# Nanobody design review: a Bacillus aminoglycoside phosphotransferase domain

The target was the aminoglycoside phosphotransferase domain-containing protein from Bacillus sp. KH172YL63.

Target sequence: MPVPIVHQVKEVDRYAVMVLDWVDGKTVVQHLLERPGDAHVIGGEFGEMQAALHRLPLNFEPSGEGDWLTAETPAEKELFIHLNTGDRSYLHLDYHPLNVMLSERGIIDWTNFALGDYRFDLARTLSILEIHGGQYFSEEVLHSFITGWKEGYKSKRGSIGKLTSYIAWAGERMKRDLGDSMDKEVEARIDDWVHKQRGEGF

Starting nanobody, numbered sequentially: QVQLQESGGGLVQAGGSLRLSCAASGSIFSLKLAGWYRQAPGKQRELVAVIYDETTEYADSVKGRFTISRDNAKNTVYLQMDSLRPEDTAVYYCNAYKDRSFYPAYWGQGTQVTVSS

All structures and outcomes here were computed, and none was verified by measurement.

## CDR3 and the surface around target His96 and His132

The Y103W candidate's affinity was estimated to be far lower than that of the starting design. In CDR3, binder Tyr103 had hydrogen-bonded to target Arg124 and Asp177 and rested against His132, Met174 and Leu178. Tryptophan is larger and lacks the hydroxyl, but the candidate could not be placed reliably on the target, so the cause remained uncertain.

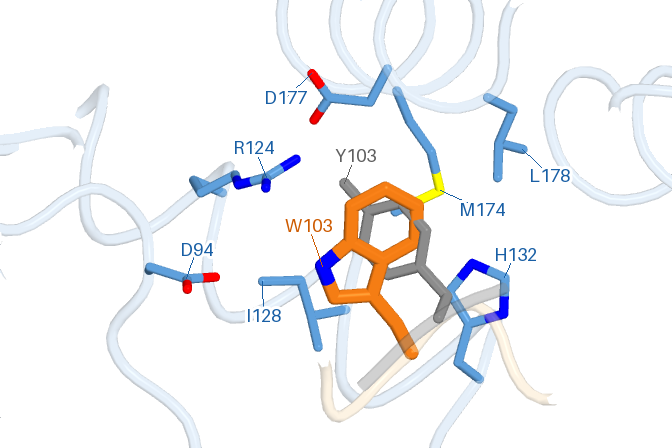
Y103W near target Arg124, His132 and Asp177, with the old side chain gray, the new one orange and target residues blue. Each close-up shows one of several predicted models, with close polar atoms joined by dashes; the discussion ignores those that don't recur across predictions.

According to the prediction, Y97P+R100N+F102M+P104D made the binder better at holding the target, and it became the best design so far. Binder Asn100 traded arginine's contact with target Ile108 for hydrogen bonds to Asn99 and the Leu98 backbone, a good use of a short amide. Binder Pro97 met target Leu98, giving up tyrosine's bond to Gln135 and contact with Tyr136.

Binder Met102 kept phenylalanine's packing against target His96, Pro97, Leu98 and Tyr136 but no longer reached Ile128, His132 or Gly133. Binder Asp104 retained target Leu178 and lost Ser181. The new hydrogen bonds may have outweighed these losses, although no change was tested alone.

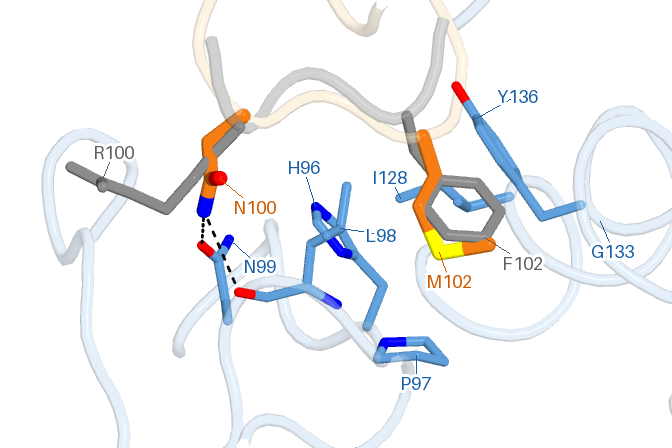
F102M and R100N with target His96, Pro97, Leu98, Asn99 and Tyr136.

With E57D+S101M+A105S, affinity was expected to increase, and these changes were also carried forward. Their own contacts explained little: before and after, binder position 57 only grazed target Leu33, position 101 brushed His96, Leu98 and Tyr136, and position 105 skimmed Gln135. Elsewhere, hydrogen bonds appeared from binder Lys98 to target Ser181 and from the binder's Asn100 backbone to target His96, while binder Tyr103 lost its bond to Arg124. CDR3 may have settled differently.

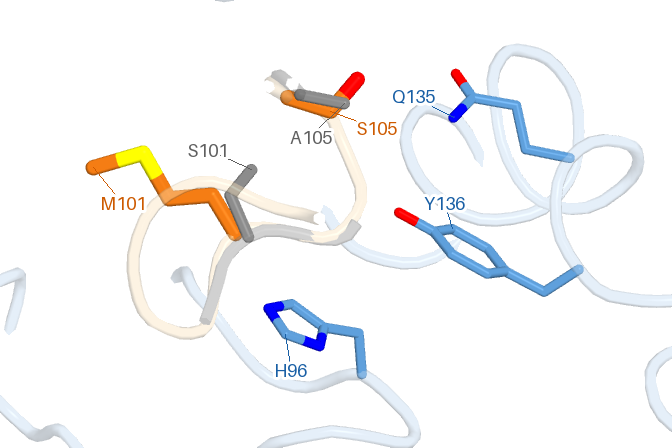
S101M and A105S with target His96, Gln135 and Tyr136.

The next candidate carried D57F+N100A+Y103W+D104M; predicted affinity fell sharply relative to the best design so far. Binder Ala100 lost asparagine's hydrogen bonds to target His96 and Asn99, and binder Lys98 let go of Ser181. Binder Trp103 still lay against target Ile128, His132 and Met174, Met104 added contact with target Asp177, and Phe57 remained marginal. The lost polar contacts were a plausible cause, though not an isolated one.

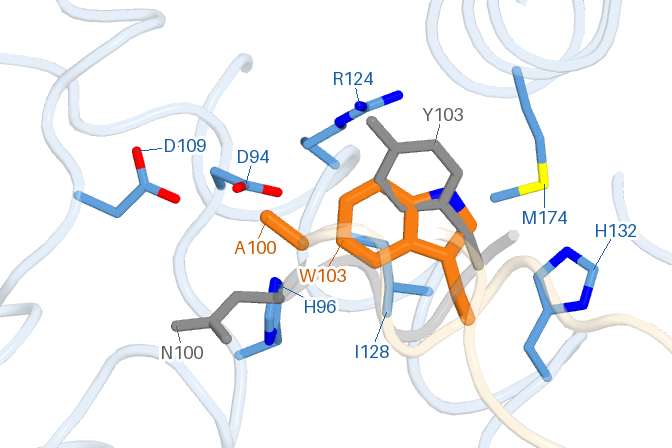
Y103W and N100A with target His96, Asp109, Ile128, His132 and Met174.

## The CDR2 edge, position 102 and CDR1

The T55V candidate's affinity was estimated to be close to that of the best design so far, and the change was not kept. In CDR2, binder Thr55 had touched target Leu33 and Glu34 and hydrogen-bonded to the latter. Valine, similar in shape but without a hydroxyl, lost that bond and added contact with target Gln30, apparently an even exchange.

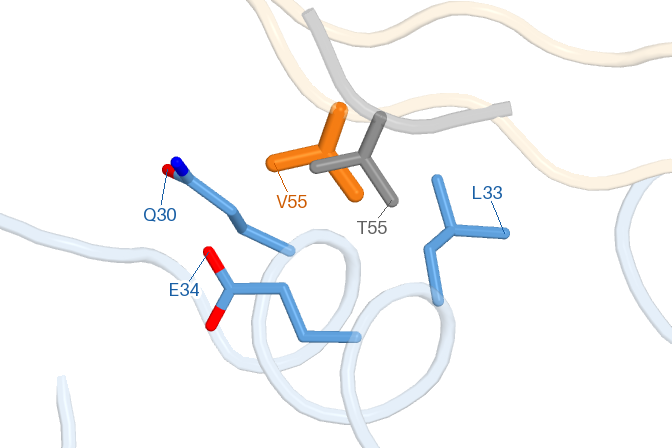
T55V with target Gln30, Leu33 and Glu34.

According to the prediction, M102T made the binder much worse at holding the target. Binder Met102 had spanned target His96, Pro97, Leu98 and Tyr136, whereas threonine reached only Leu98. A short, branched, polar side chain probably suited this largely nonpolar patch poorly, and a restored bond from binder Tyr103 to target Arg124 did not compensate.

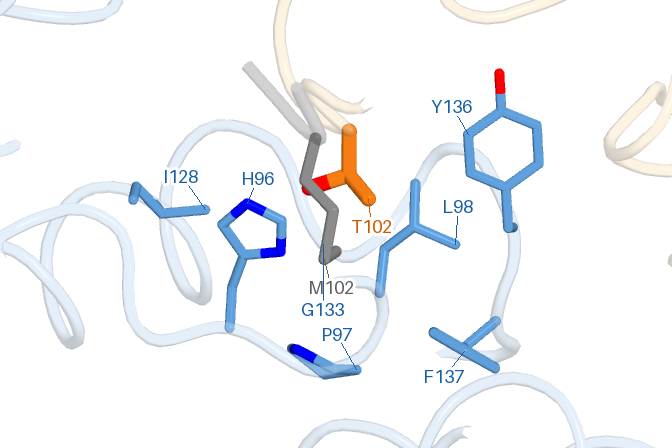
M102T with target His96, Pro97, Leu98 and Tyr136.

With L31S, affinity was expected to rise, making this the best design so far. In CDR1, binder Leu31 had made no consistent contact, and serine only brushed target Leu98. The contacts did not explain the gain; an effect on loop shape was one possibility.

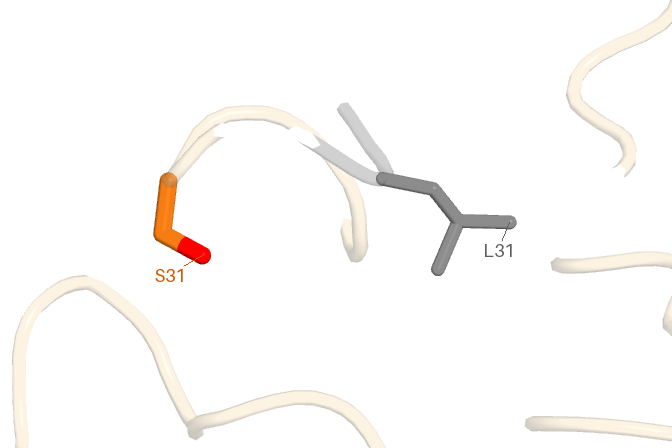
L31S, with the old binder laid onto the new pose and no target residue close enough to draw.

T55V was then tried on the Ser31 design; predicted affinity matched that of the best design so far, and threonine stayed. Valine again swapped the hydrogen bond to target Glu34 for contact with Gln30, suggesting that this bond was replaceable.

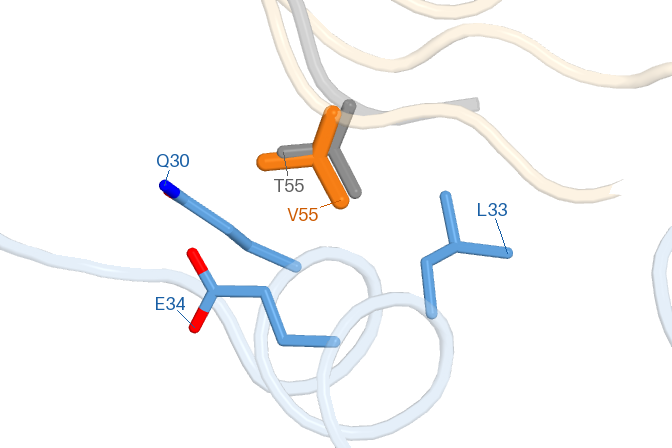
T55V beside target Gln30, Leu33 and Glu34.

## Contacts across the CDR loops

The V50M+N95M+N100T+Y103A candidate's affinity was estimated to be far below that of the best design so far. Binder Ala103 kept target His132 but lost the ring's contacts with Ile128, Met174 and Asp177. Binder Met95 gave up asparagine's hydrogen bonds to target Gln135 and Tyr136. Binder Thr100 exchanged the bond to the target's Leu98 backbone for one to Asp109, and Met50 added contact with target Tyr136. The losses at 95 and 103 seemed the likeliest causes, but could not be separated from the rest.

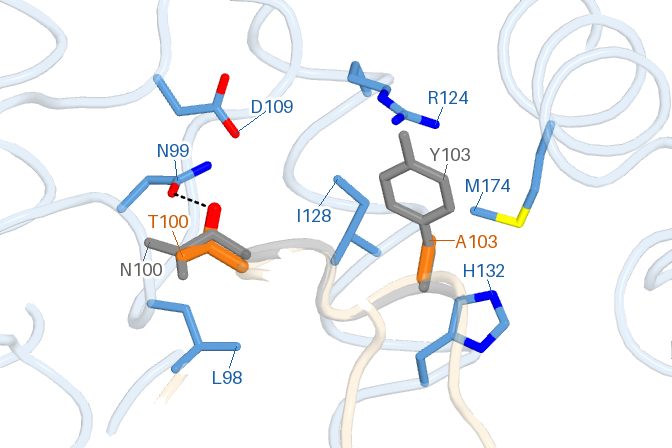
Y103A and N100T with target Asn99, Asp109, Ile128, His132 and Met174.

According to the prediction, Y52W+T55Y+K98P+D104S left the binder much less able to hold the target. Binder Tyr52, Thr55 and Lys98 had hydrogen-bonded to target Thr27, Glu34 and Ser181, respectively, and Asp104 had touched target Leu178. No dependable arrangement of the complex emerged, so crowding in CDR2 or a proline-imposed bend in CDR3 remained conjecture.

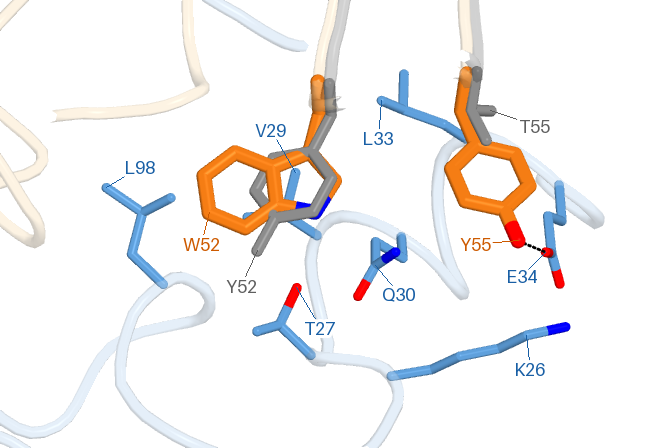
Y52W and T55Y with target Thr27, Val29, Gln30, Leu33 and Glu34.

With S31D+L33V+Y52R+N100Y, affinity was expected to drop steeply. All the replaced binder residues had bordered target Leu98: Ser31 loosely, Leu33 and Tyr52 through packing, and Asn100 through a hydrogen bond. New charges around that nonpolar side chain may have been costly, but the modelled complex was too uncertain to assign new contacts.

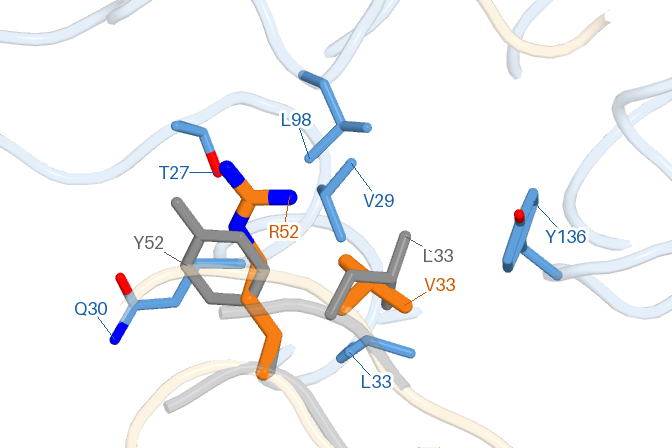
Y52R and L33V laid onto the earlier design's pose, with target Thr27, Val29, Leu98 and Tyr136.

Another candidate carried D57N+M102S+Y103M+S105F; predicted affinity decreased greatly relative to the best design so far. Binder Ser102 made no lasting contact, Met103 lost target Met174 and Asp177, and binder Asn100 lost its bonds to His96 and Leu98. Binder Phe105 replaced a bond to target Gln135 with packing against Gln135 and Tyr136, while Asn57 bonded to the target's Leu33 backbone. These additions apparently could not offset the thinner contact in the middle of CDR3.

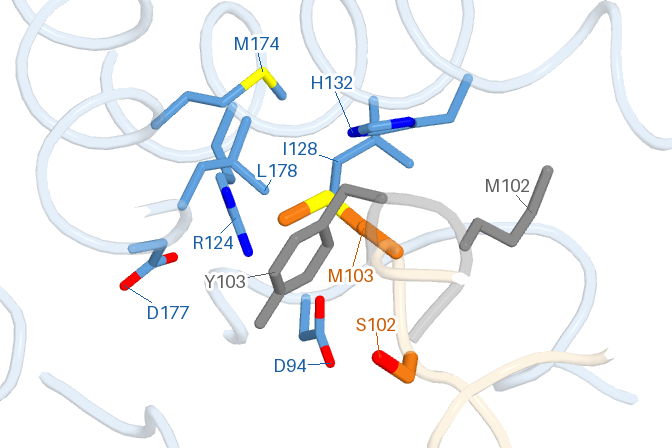
Y103M and M102S with target Ile128, His132, Met174 and Asp177.

## Binder side chains beside target Leu98

The M102A candidate's affinity was estimated to be lower than that of the best design so far. Alanine touched target Ile128 instead of His96, Pro97 and Leu98, and binder Asn95 lost its bonds to target Gln135 and Tyr136. This supported a need for reach at 102, although threonine's larger penalty, on a slightly different design, suggested that length was not everything.

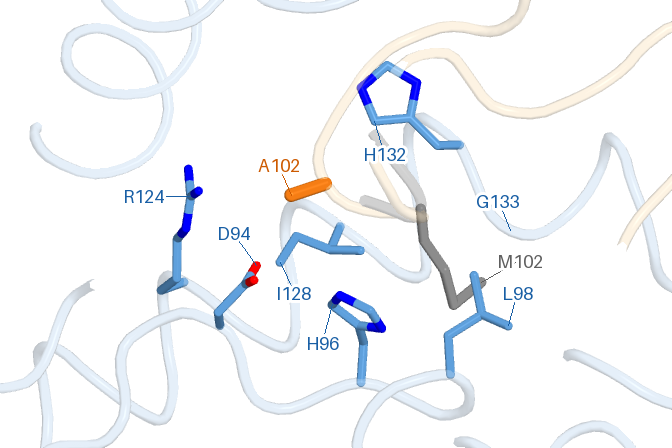
M102A with target His96, Leu98, Ile128 and His132.

According to the prediction, Y52N weakened the binder's hold on the target. Binder Tyr52 had covered target Thr27, Val29, Gln30 and Leu98 and hydrogen-bonded to Thr27. Asparagine retained only Val29, probably because it was too small to bridge that surface, and binder Asn100 lost its bond to target Leu98.

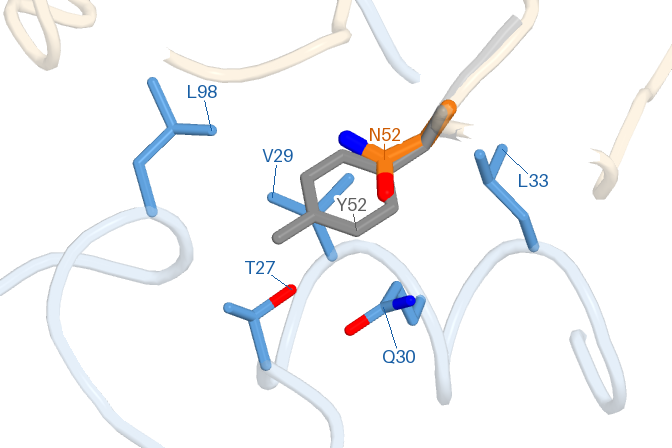
Y52N with target Thr27, Val29, Gln30 and Leu98.

Y52W was also tried alone; predicted affinity decreased relative to the best design so far. Tryptophan still lay against target Thr27, Val29 and Gln30, but bonded to Gln30 instead of Thr27 and lost Leu98. Binder Asn100 also lost its bonds to target Leu98 and Asn99. Both single replacements thus suggested that tyrosine's particular fit helped seat CDR3.

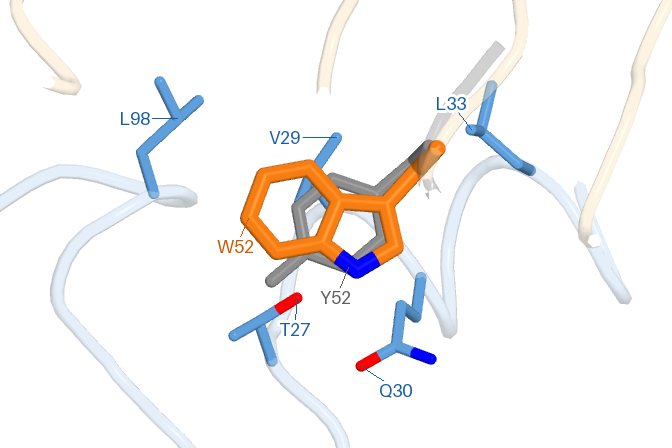
Y52W with target Thr27, Val29, Gln30 and Leu98.

## The whole interface

The best design overall carried L31S+E57D+Y97P+R100N+S101M+F102M+P104D+A105S and was predicted to bind far better than the start, with a confidently modelled interface.

Final sequence: QVQLQESGGGLVQAGGSLRLSCAASGSIFSSKLAGWYRQAPGKQRELVAVIYDETTDYADSVKGRFTISRDNAKNTVYLQMDSLRPEDTAVYYCNAPKDNMMYDSYWGQGTQVTVSS

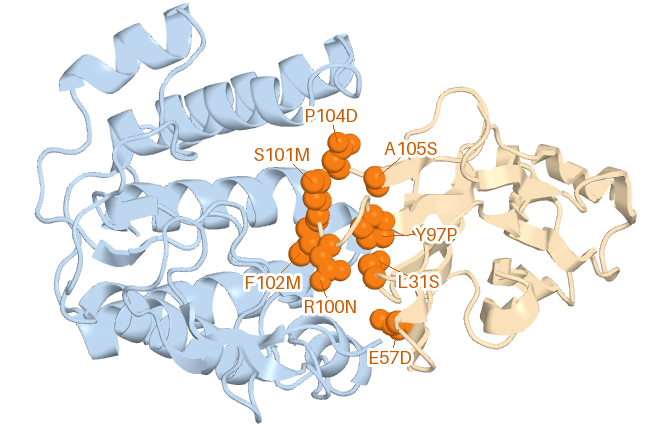
The final complex, with the target pale blue, the binder pale orange and side chains that differ from the start as orange spheres.

The predictions favored a binder that surrounded target Leu98. The clearest evidence was for tyrosine at binder position 52, bridging target Thr27 and Leu98, and a long nonpolar side chain such as methionine at 102, against target His96, Pro97 and Leu98. Tyrosine was also preferred at 103, against the helical surface bearing target Ile128, His132 and Met174.

Combined changes gave weaker support to hydrogen-bonding amides at binder positions 95 and 100, facing target Gln135 and Asn99, respectively. Serine was favored over leucine at 31, and position 55 accepted threonine or valine. The predictions argued against shortening Met102, putting tryptophan at 103, or replacing Tyr52 with either a small amide or a larger ring.